Q: The target is a DUF1828 domain-containing protein from Chitinilyticum.

Target sequence: MHNDIELIFSPLQQKYTENDQTVEVCIYRLPDSGWTLEVVDQYNNSTIFDGEFESDQDAFDLFLSEIREQGIESFIGLAPGVVVH

Starting antibody Fv, with each chain numbered sequentially: VH: QVQLVQSGAEVKETGESLNISCKVSGNLLFILHVSWVRQMPGNGLEWMGRIRLLFYNINYRPSFQGHVTISADKSTSTAYLQWRSLKASDTAMYYCARGPSQYKRAGDIEYLNMIWGQGTMVTVSS VL: EIVMTQSPLTLPVTPGAPASISCRSSQSLEDKNGDAALDWYLQKPGQSPQLLIYLASNRFSGVPDRFSGSGSGTDFTLKISRVEAEDVGVYYCMQMVQDFDFGQGTRLEIK

Computed backbone of the complex, before any changes:
Amino acid sequence: MHNDIELIFSPLQQKYTENDQTVEVCIYRLPDSGWTLEVVDQYNNSTIFDGEFESDQDAFDLFLSEIREQGIESFIGLAPGVVVH
Amino acid sequence: QVQLVQSGAEVKETGESLNISCKVSGNLLFILHVSWVRQMPGNGLEWMGRIRLLFYNINYRPSFQGHVTISADKSTSTAYLQWRSLKASDTAMYYCARGPSQYKRAGDIEYLNMIWGQGTMVTVSS
Amino acid sequence: EIVMTQSPLTLPVTPGAPASISCRSSQSLEDKNGDAALDWYLQKPGQSPQLLIYLASNRFSGVPDRFSGSGSGTDFTLKISRVEAEDVGVYYCMQMVQDFDFGQGTRLEIK
Repeated sequence: MHNDIELIFSPLQQKYTENDQTVEVCIYRLPDSGWTLEVVDQYNNSTIFDGEFESDQDAFDLFLSEIREQGIESFIGLAPGVVVH
Repeated sequence: QVQLVQSGAEVKETGESLNISCKVSGNLLFILHVSWVRQMPGNGLEWMGRIRLLFYNINYRPSFQGHVTISADKSTSTAYLQWRSLKASDTAMYYCARGPSQYKRAGDIEYLNMIWGQGTMVTVSS
Repeated sequence: EIVMTQSPLTLPVTPGAPASISCRSSQSLEDKNGDAALDWYLQKPGQSPQLLIYLASNRFSGVPDRFSGSGSGTDFTLKISRVEAEDVGVYYCMQMVQDFDFGQGTRLEIK
């Protein structure tokens, strides 16, 4: 069965908190692939980065770069019932 | 290419349990979330909930929470929709769907469109 | 949950005539990127829904250019410049800023 998936998780995978907002930084791969970066907010909204990273540190460094340039809010979707102005 | 193949049609009686499935194939790195959508006979589409297939996080539409169970098995790339005790009002077509989602590529944002399964007809008689 | 209201619910159209379908949301669909998080789907008889327009105004690959989408905030419109027989079915708008909610559907019929 070619869909027997065994994910390999990076030890860099973690919850990251800034400005009282928390995201889960998910860094994972298949045995024969490079690393994938996925960022999941507190409302279970995913941002996945296209492409694969050669190292898990490269994936995490991109996440930190995005935080620095865009802020953690760039990963946060709307809470239920919030009106955006 | 991502494809979603659902289990076959079901004819059940009230009070019976049911588990229907949605197997996802293709590029699994773009299978972020799988939704279940109900369409009662002659009616529109109702989103029921979604599961993050590889990690099992679940969002339910509140009206469906506690009435159905959404689950997944990442080793087989399969999402499930389950009833402990069927009612006649559960008679409907049930679709699974991947996405939609936005994803980033070197700072650019791209759109992953929704891809639908073929549907599973569930008929519940009294 | 965001209430999505479509009008009309049934739309009989003479072949070759234009059609217009309205979708209104109970709150703004602008996402964090400034995009209108609204899709349009067509469900042809006996088929699964298929994507027509994503993010309010972008035609999906392979969709004829007679289909167009517009709108922002809470008001959105799908237009078909010349209705063809193959366009028969139920049209749904769907918001994707907070999970998903569908409109009630608009049944397009040839009269």

A: Every structure and outcome here is a computed prediction, not a lab measurement.

Q: What happens to predicted binding in the VH N57->R variant?

A: It likely goes down. This CDR-H2 asparagine rests against target N44, and with arginine the complex cannot be modelled reliably. A long, charged side chain may fit poorly there.

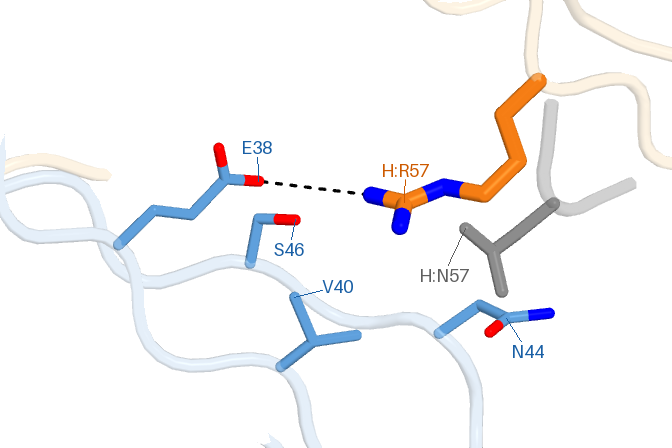
VH N57->R near target E38, V40, N44 and S46, with the old side chain gray, the new one orange and target residues blue. Each close-up shows one of several predicted models, with close polar atoms joined by dashes; some don't hold up in repeat predictions, and the text doesn't count them.

Q: What consequence does VH L54->W have?

A: Predicted binding weakens. The CDR-H2 leucine meets target I5 and L7, while tryptophan leaves the binding position uncertain. It is hydrophobic too, but perhaps too bulky.

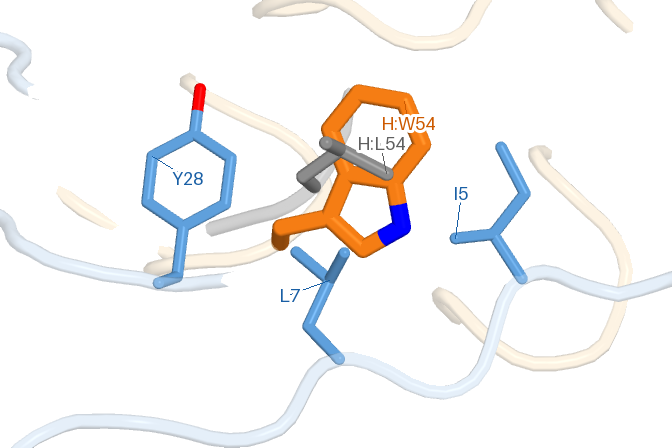
VH L54->W near target I5, L7 and Y28.

Q: What happens to affinity with VH I58->F?

A: Predicted affinity falls. This CDR-H2 isoleucine only grazes target N44, and phenylalanine gives no dependable arrangement. So faint a contact hardly explains the loss.

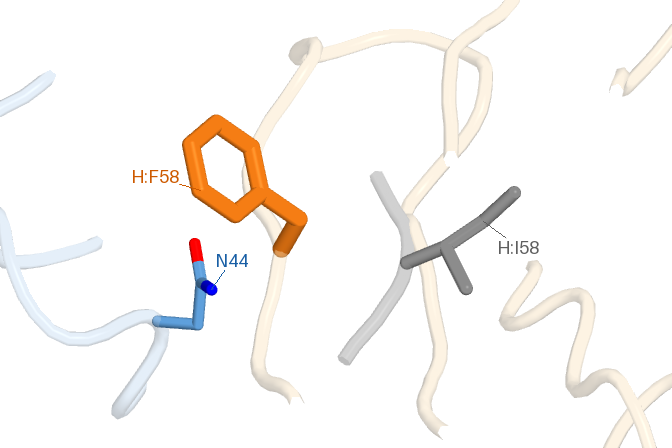
VH I58->F near target N44.

Q: Is the VH H33->Y variant predicted to bind more weakly or more strongly?

A: More weakly, most likely. The CDR-H1 histidine lies against target N44 and hydrogen-bonds to S46. Tyrosine yields no trustworthy placement, possibly because it cannot reproduce histidine's bonding geometry.

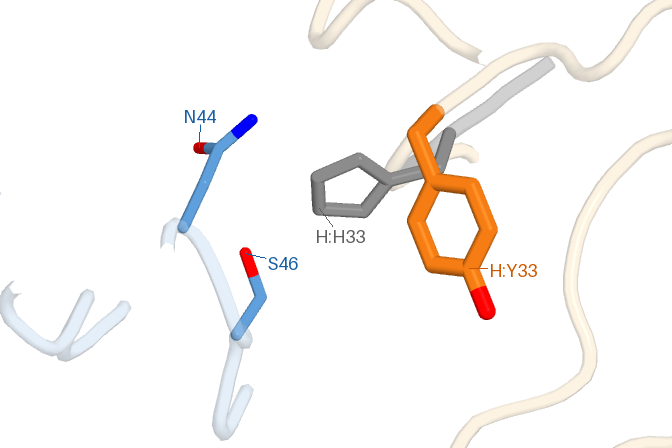
VH H33->Y near target N44 and S46, with the variant laid onto the earlier pose.

Q: What happens to predicted binding when VH N57->R is paired with VH R105->K?

A: It likely drops. VH N57 normally touches target N44, and VH R105 in CDR-H3 forms a salt bridge with target D50. The variant's contacts are uncertain, and since N57->R also fares worse alone, lysine cannot be judged.

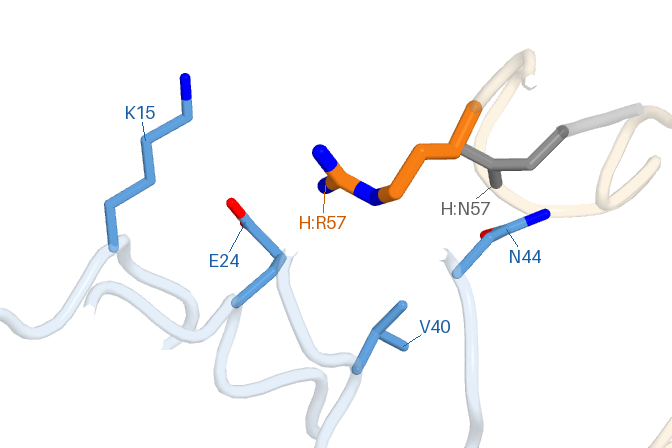
VH N57->R in the paired variant, near target K15, E24, V40 and N44.

Q: What consequence does VH R52->H have?

A: Predicted binding strengthens. In CDR-H2, arginine's salt bridge to target E38 and contact with V40 give way to a histidine hydrogen bond to E38. VH L54 gains target Y28, VH F55 gains C26, and the VH N57 backbone bonds to N44. The shorter side chain may let the loop settle against the target's strands. This becomes the working design.

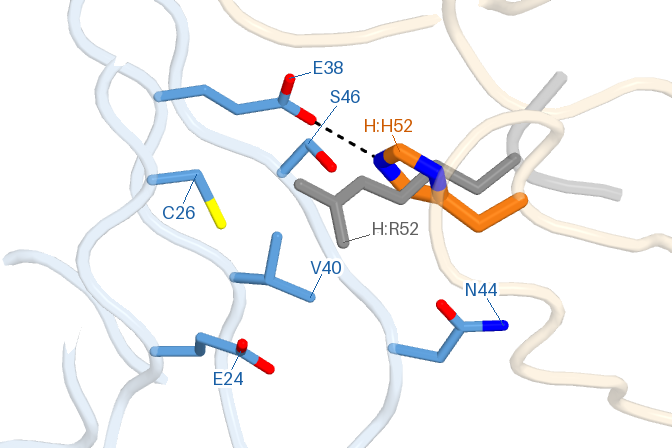
VH R52->H near target C26, E38 and V40.

Q: What happens to affinity with VH R105->I?

A: It is expected to fall. Isoleucine cannot replace arginine's salt bridge to target D50, and no reliable complex emerges. The charge pairing probably matters.

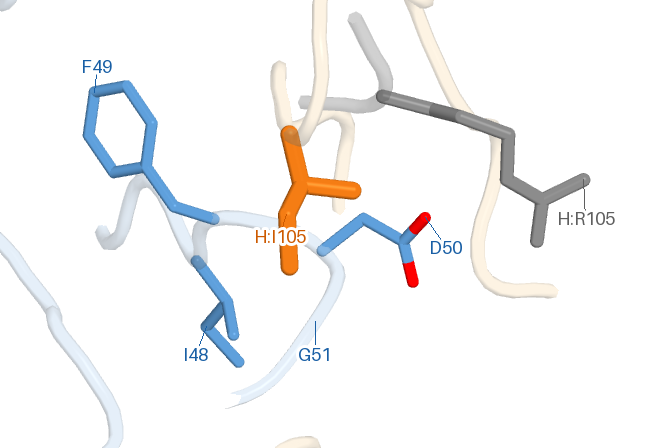
VH R105->I near target I48, F49 and D50, with the variant laid onto the earlier pose.

Q: Is the VH I58->N variant expected to bind more weakly or more strongly than the working design?

A: Probably more weakly. Both residues merely brush target N44, but the binder shifts: VH N57 stops resting against N44, while VL K32 bonds to the target I76 backbone. With phenylalanine also worse, isoleucine may support the loop's shape.

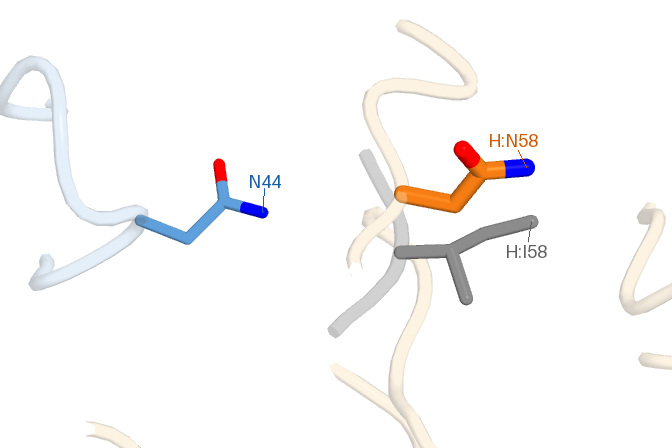
VH I58->N near target N44.

Q: What happens to predicted binding in the VH Q102->K variant?

A: It likely goes up sharply. The CDR-H3 glutamine makes a backbone-to-backbone hydrogen bond with target I48. Lysine keeps that, adds one with S46, lies along T47 and bonds to the backbone of S74 and G77. Its long, positive side chain plausibly suits the carbonyls near that helix end. As the binder repositions, VL F100 reaches target L78 and VH H33 meets S46, though VH N57 loses its close fit to N44. The working design takes this mutation.

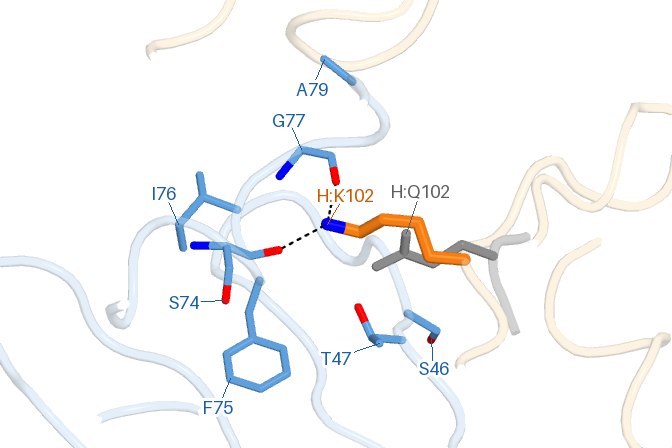
VH Q102->K near target S46, T47, S74 and G77.

Q: What consequence do VH Y103->I and VH A106->G have together?

A: Modelled binding becomes stronger. In CDR-H3, isoleucine keeps tyrosine's contact with target I48 but gives up D50, hydrogen bond included. Position 106 has no lasting target contact either way. VH F30 now meets I48 and D50, perhaps using freed space, and VH H52 nestles against E38, while a few other contacts fade. Neither mutation can be credited alone, and both are carried forward.

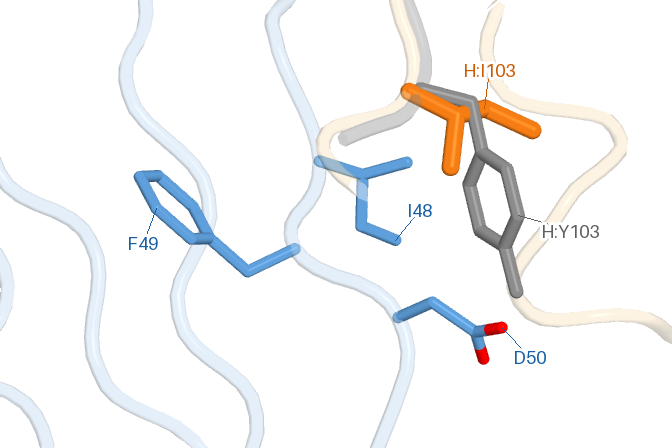
VH Y103->I near target I48, F49 and D50.

Q: What happens to affinity with VL A37->V?

A: Predicted affinity falls steeply. The CDR-L1 alanine skims target A79, whereas valine makes no consistent contact. The binder moves, and despite some new contacts, VH F30 loses target D50 and VH R50 loses its bond to Y43. The branched side chain may disturb neighboring loops.

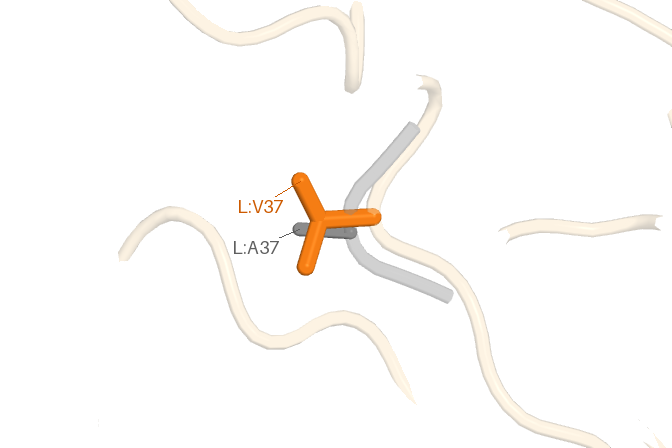
VL A37->V, with the old binder laid onto the new pose and no target residue close enough to draw.

Q: Is the variant with VH F30->N and VL D35->N predicted to bind more weakly or more strongly?

A: More weakly, most likely. The CDR-H1 phenylalanine covers target I48 and D50, but asparagine scarcely reaches I48. In CDR-L1, either residue at 35 only brushes the target loop around A79 and G81. Lost ring contact is a plausible cause, though the mutations are not separated.

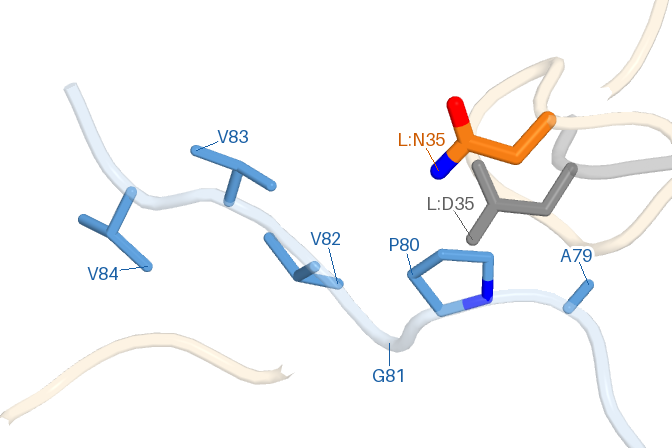
VL D35->N near target A79, P80, G81 and V82.

Q: What happens to predicted binding with VH K102->F plus VL Q98->N?

A: It likely goes far down. Phenylalanine touches target L78 and V82, but lysine's bonds to S46, I48, S74 and G77 vanish. In CDR-L3, the shorter asparagine loses target Y43, and the binder shifts. Losing the lysine network probably hurts, but either mutation could contribute.

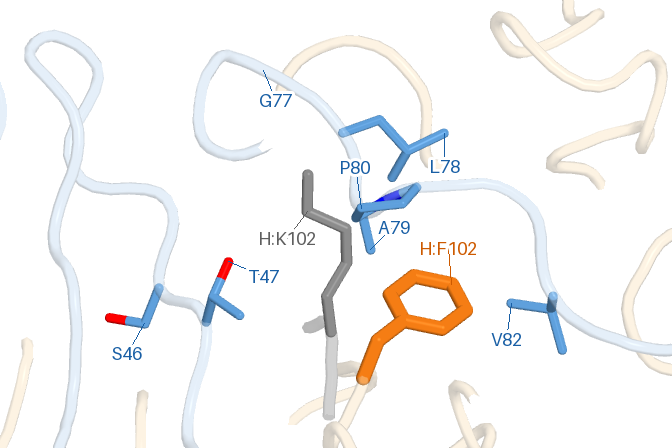
VH K102->F near target S46, G77, L78 and V82.

Q: What consequence does VH R50->M have?

A: Predicted binding becomes much weaker. This CDR-H2 arginine hydrogen-bonds to target N45 and the Y43 backbone. Methionine only leans on N44, and the binder is displaced. This polar patch appears to need a hydrogen-bond donor.

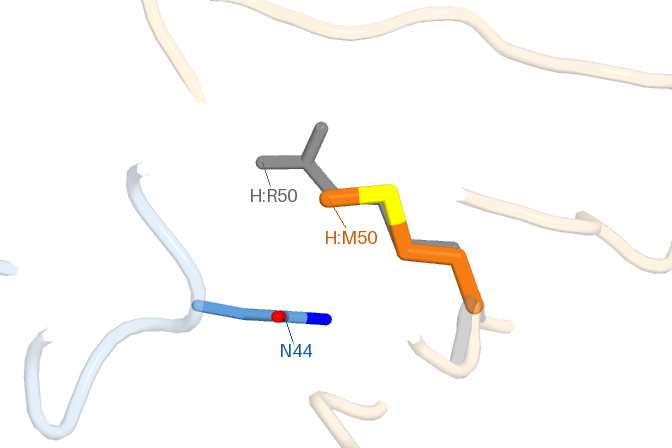
VH R50->M near target N44, with the old binder laid onto the new pose.

Q: What happens to affinity with VH K104->W?

A: Predicted affinity holds about steady. Both CDR-H3 residues pair with the backbone of target I48 and D50 and contact F49. Tryptophan trades the E66 salt bridge for a hydrogen bond and added contact with L62 and E66, which may compensate. The working design keeps lysine.

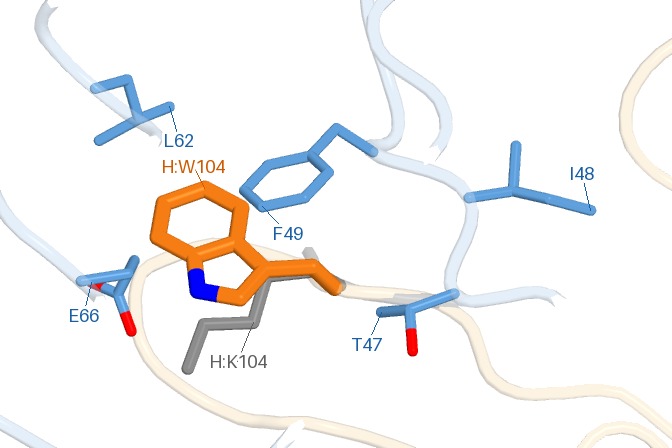
VH K104->W near target I48, F49, L62 and E66.

Q: Is the variant with VH F55->L and VH S101->N expected to bind more weakly or more strongly?

A: Probably more weakly. The CDR-H2 phenylalanine spans target L7, F9, C26, Y28 and E38, while leucine, in a shifted complex, meets E24, C26 and V40. In CDR-H3, serine's light touch on S46 and L78 becomes an asparagine contact with I48. The ring may fill its largely hydrophobic patch better, but neither mutation is isolated.

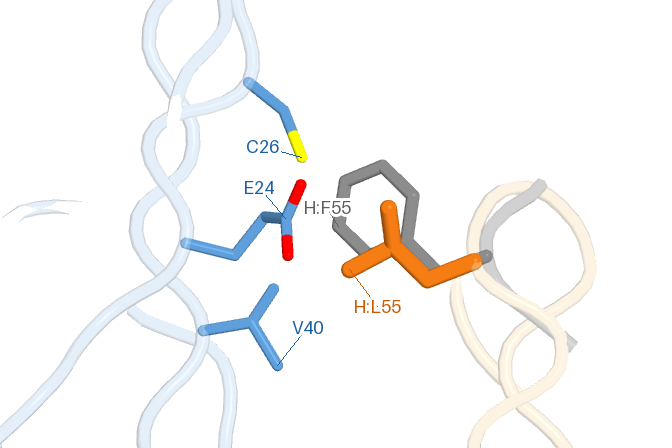
VH F55->L near target E24, C26 and V40, with the old binder laid onto the new pose.

Q: What happens to predicted binding in the VL N58->A variant?

A: It likely stays put. Neither residue at this CDR-L2 position holds a target contact, and a few contacts elsewhere change with little net effect. Asparagine stays.

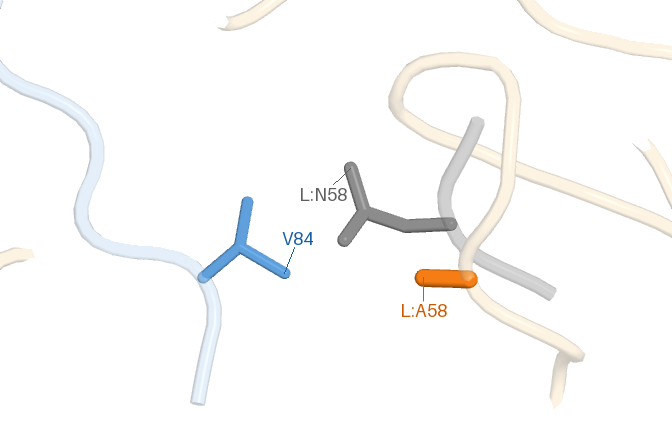
VL N58->A near target V84.

Q: What consequence does VH H33->M have?

A: Predicted binding weakens greatly. Histidine here now bonds to the target N44 backbone, whereas methionine just grazes N44 and S46. The binder shifts, and VH L32 loses target I48. Since tyrosine also fares worse, histidine's shape and polarity may both matter.

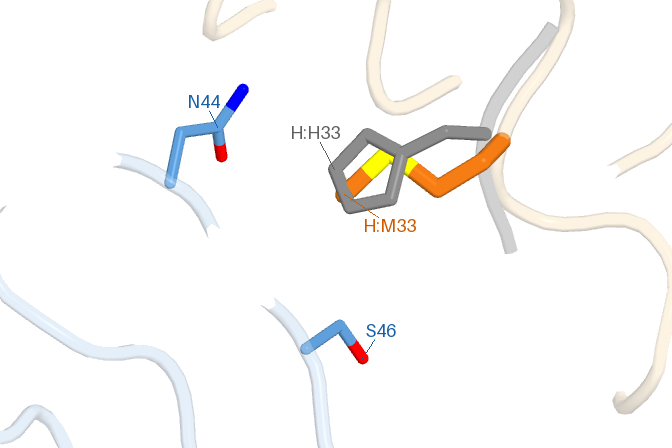
VH H33->M near target N44 and S46.

Q: Which design is best overall?

A: The one carrying VH R52->H, Q102->K, Y103->I and A106->G. It is predicted to bind far better than the start, with a confidently modelled interface.

Final sequence: VH: QVQLVQSGAEVKETGESLNISCKVSGNLLFILHVSWVRQMPGNGLEWMGRIHLLFYNINYRPSFQGHVTISADKSTSTAYLQWRSLKASDTAMYYCARGPSKIKRGGDIEYLNMIWGQGTMVTVSS VL: EIVMTQSPLTLPVTPGAPASISCRSSQSLEDKNGDAALDWYLQKPGQSPQLLIYLASNRFSGVPDRFSGSGSGTDFTLKISRVEAEDVGVYYCMQMVQDFDFGQGTRLEIK

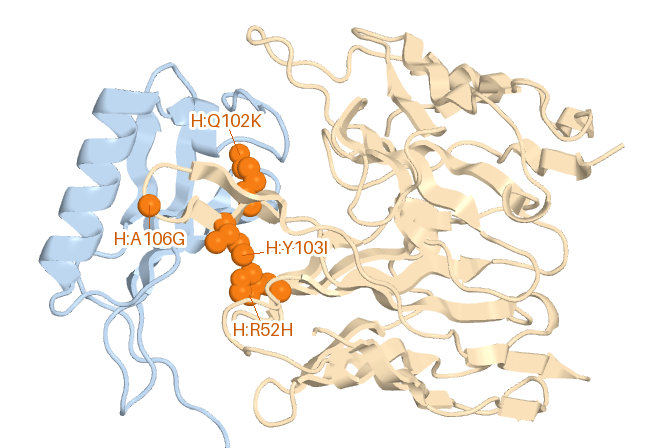
The whole final complex, with the target pale blue, the binder pale orange and side chains that differ from the start as orange spheres.

Q: What does this target want from a binder?

A: The predictions favor CDR-H3 pairing backbone to backbone with target S46, I48 and D50. Lysine at VH 102 reaches the S74 and G77 backbone, arginine at VH 105 pairs with D50, and VH 104 accepts lysine or tryptophan beside F49 and E66.

Around target Y43 to N45, they favor hydrogen-bonding side chains: VH H33, R50, N57 and N59. Facing E38, histidine at VH 52 does better than arginine.

Hydrophobic groups complete the modelled interface: VH F55 and L54 on the patch around Y28, VH F30, L32 and I103 on I48, and VL M96 and F100 on L78.

The predictions argue against nonpolar replacements at VH 33, 50 and 105, and against larger residues at VH 33, 54 and 57. They also favor leaving VH I58 and VL A37 alone, little as these touch the target.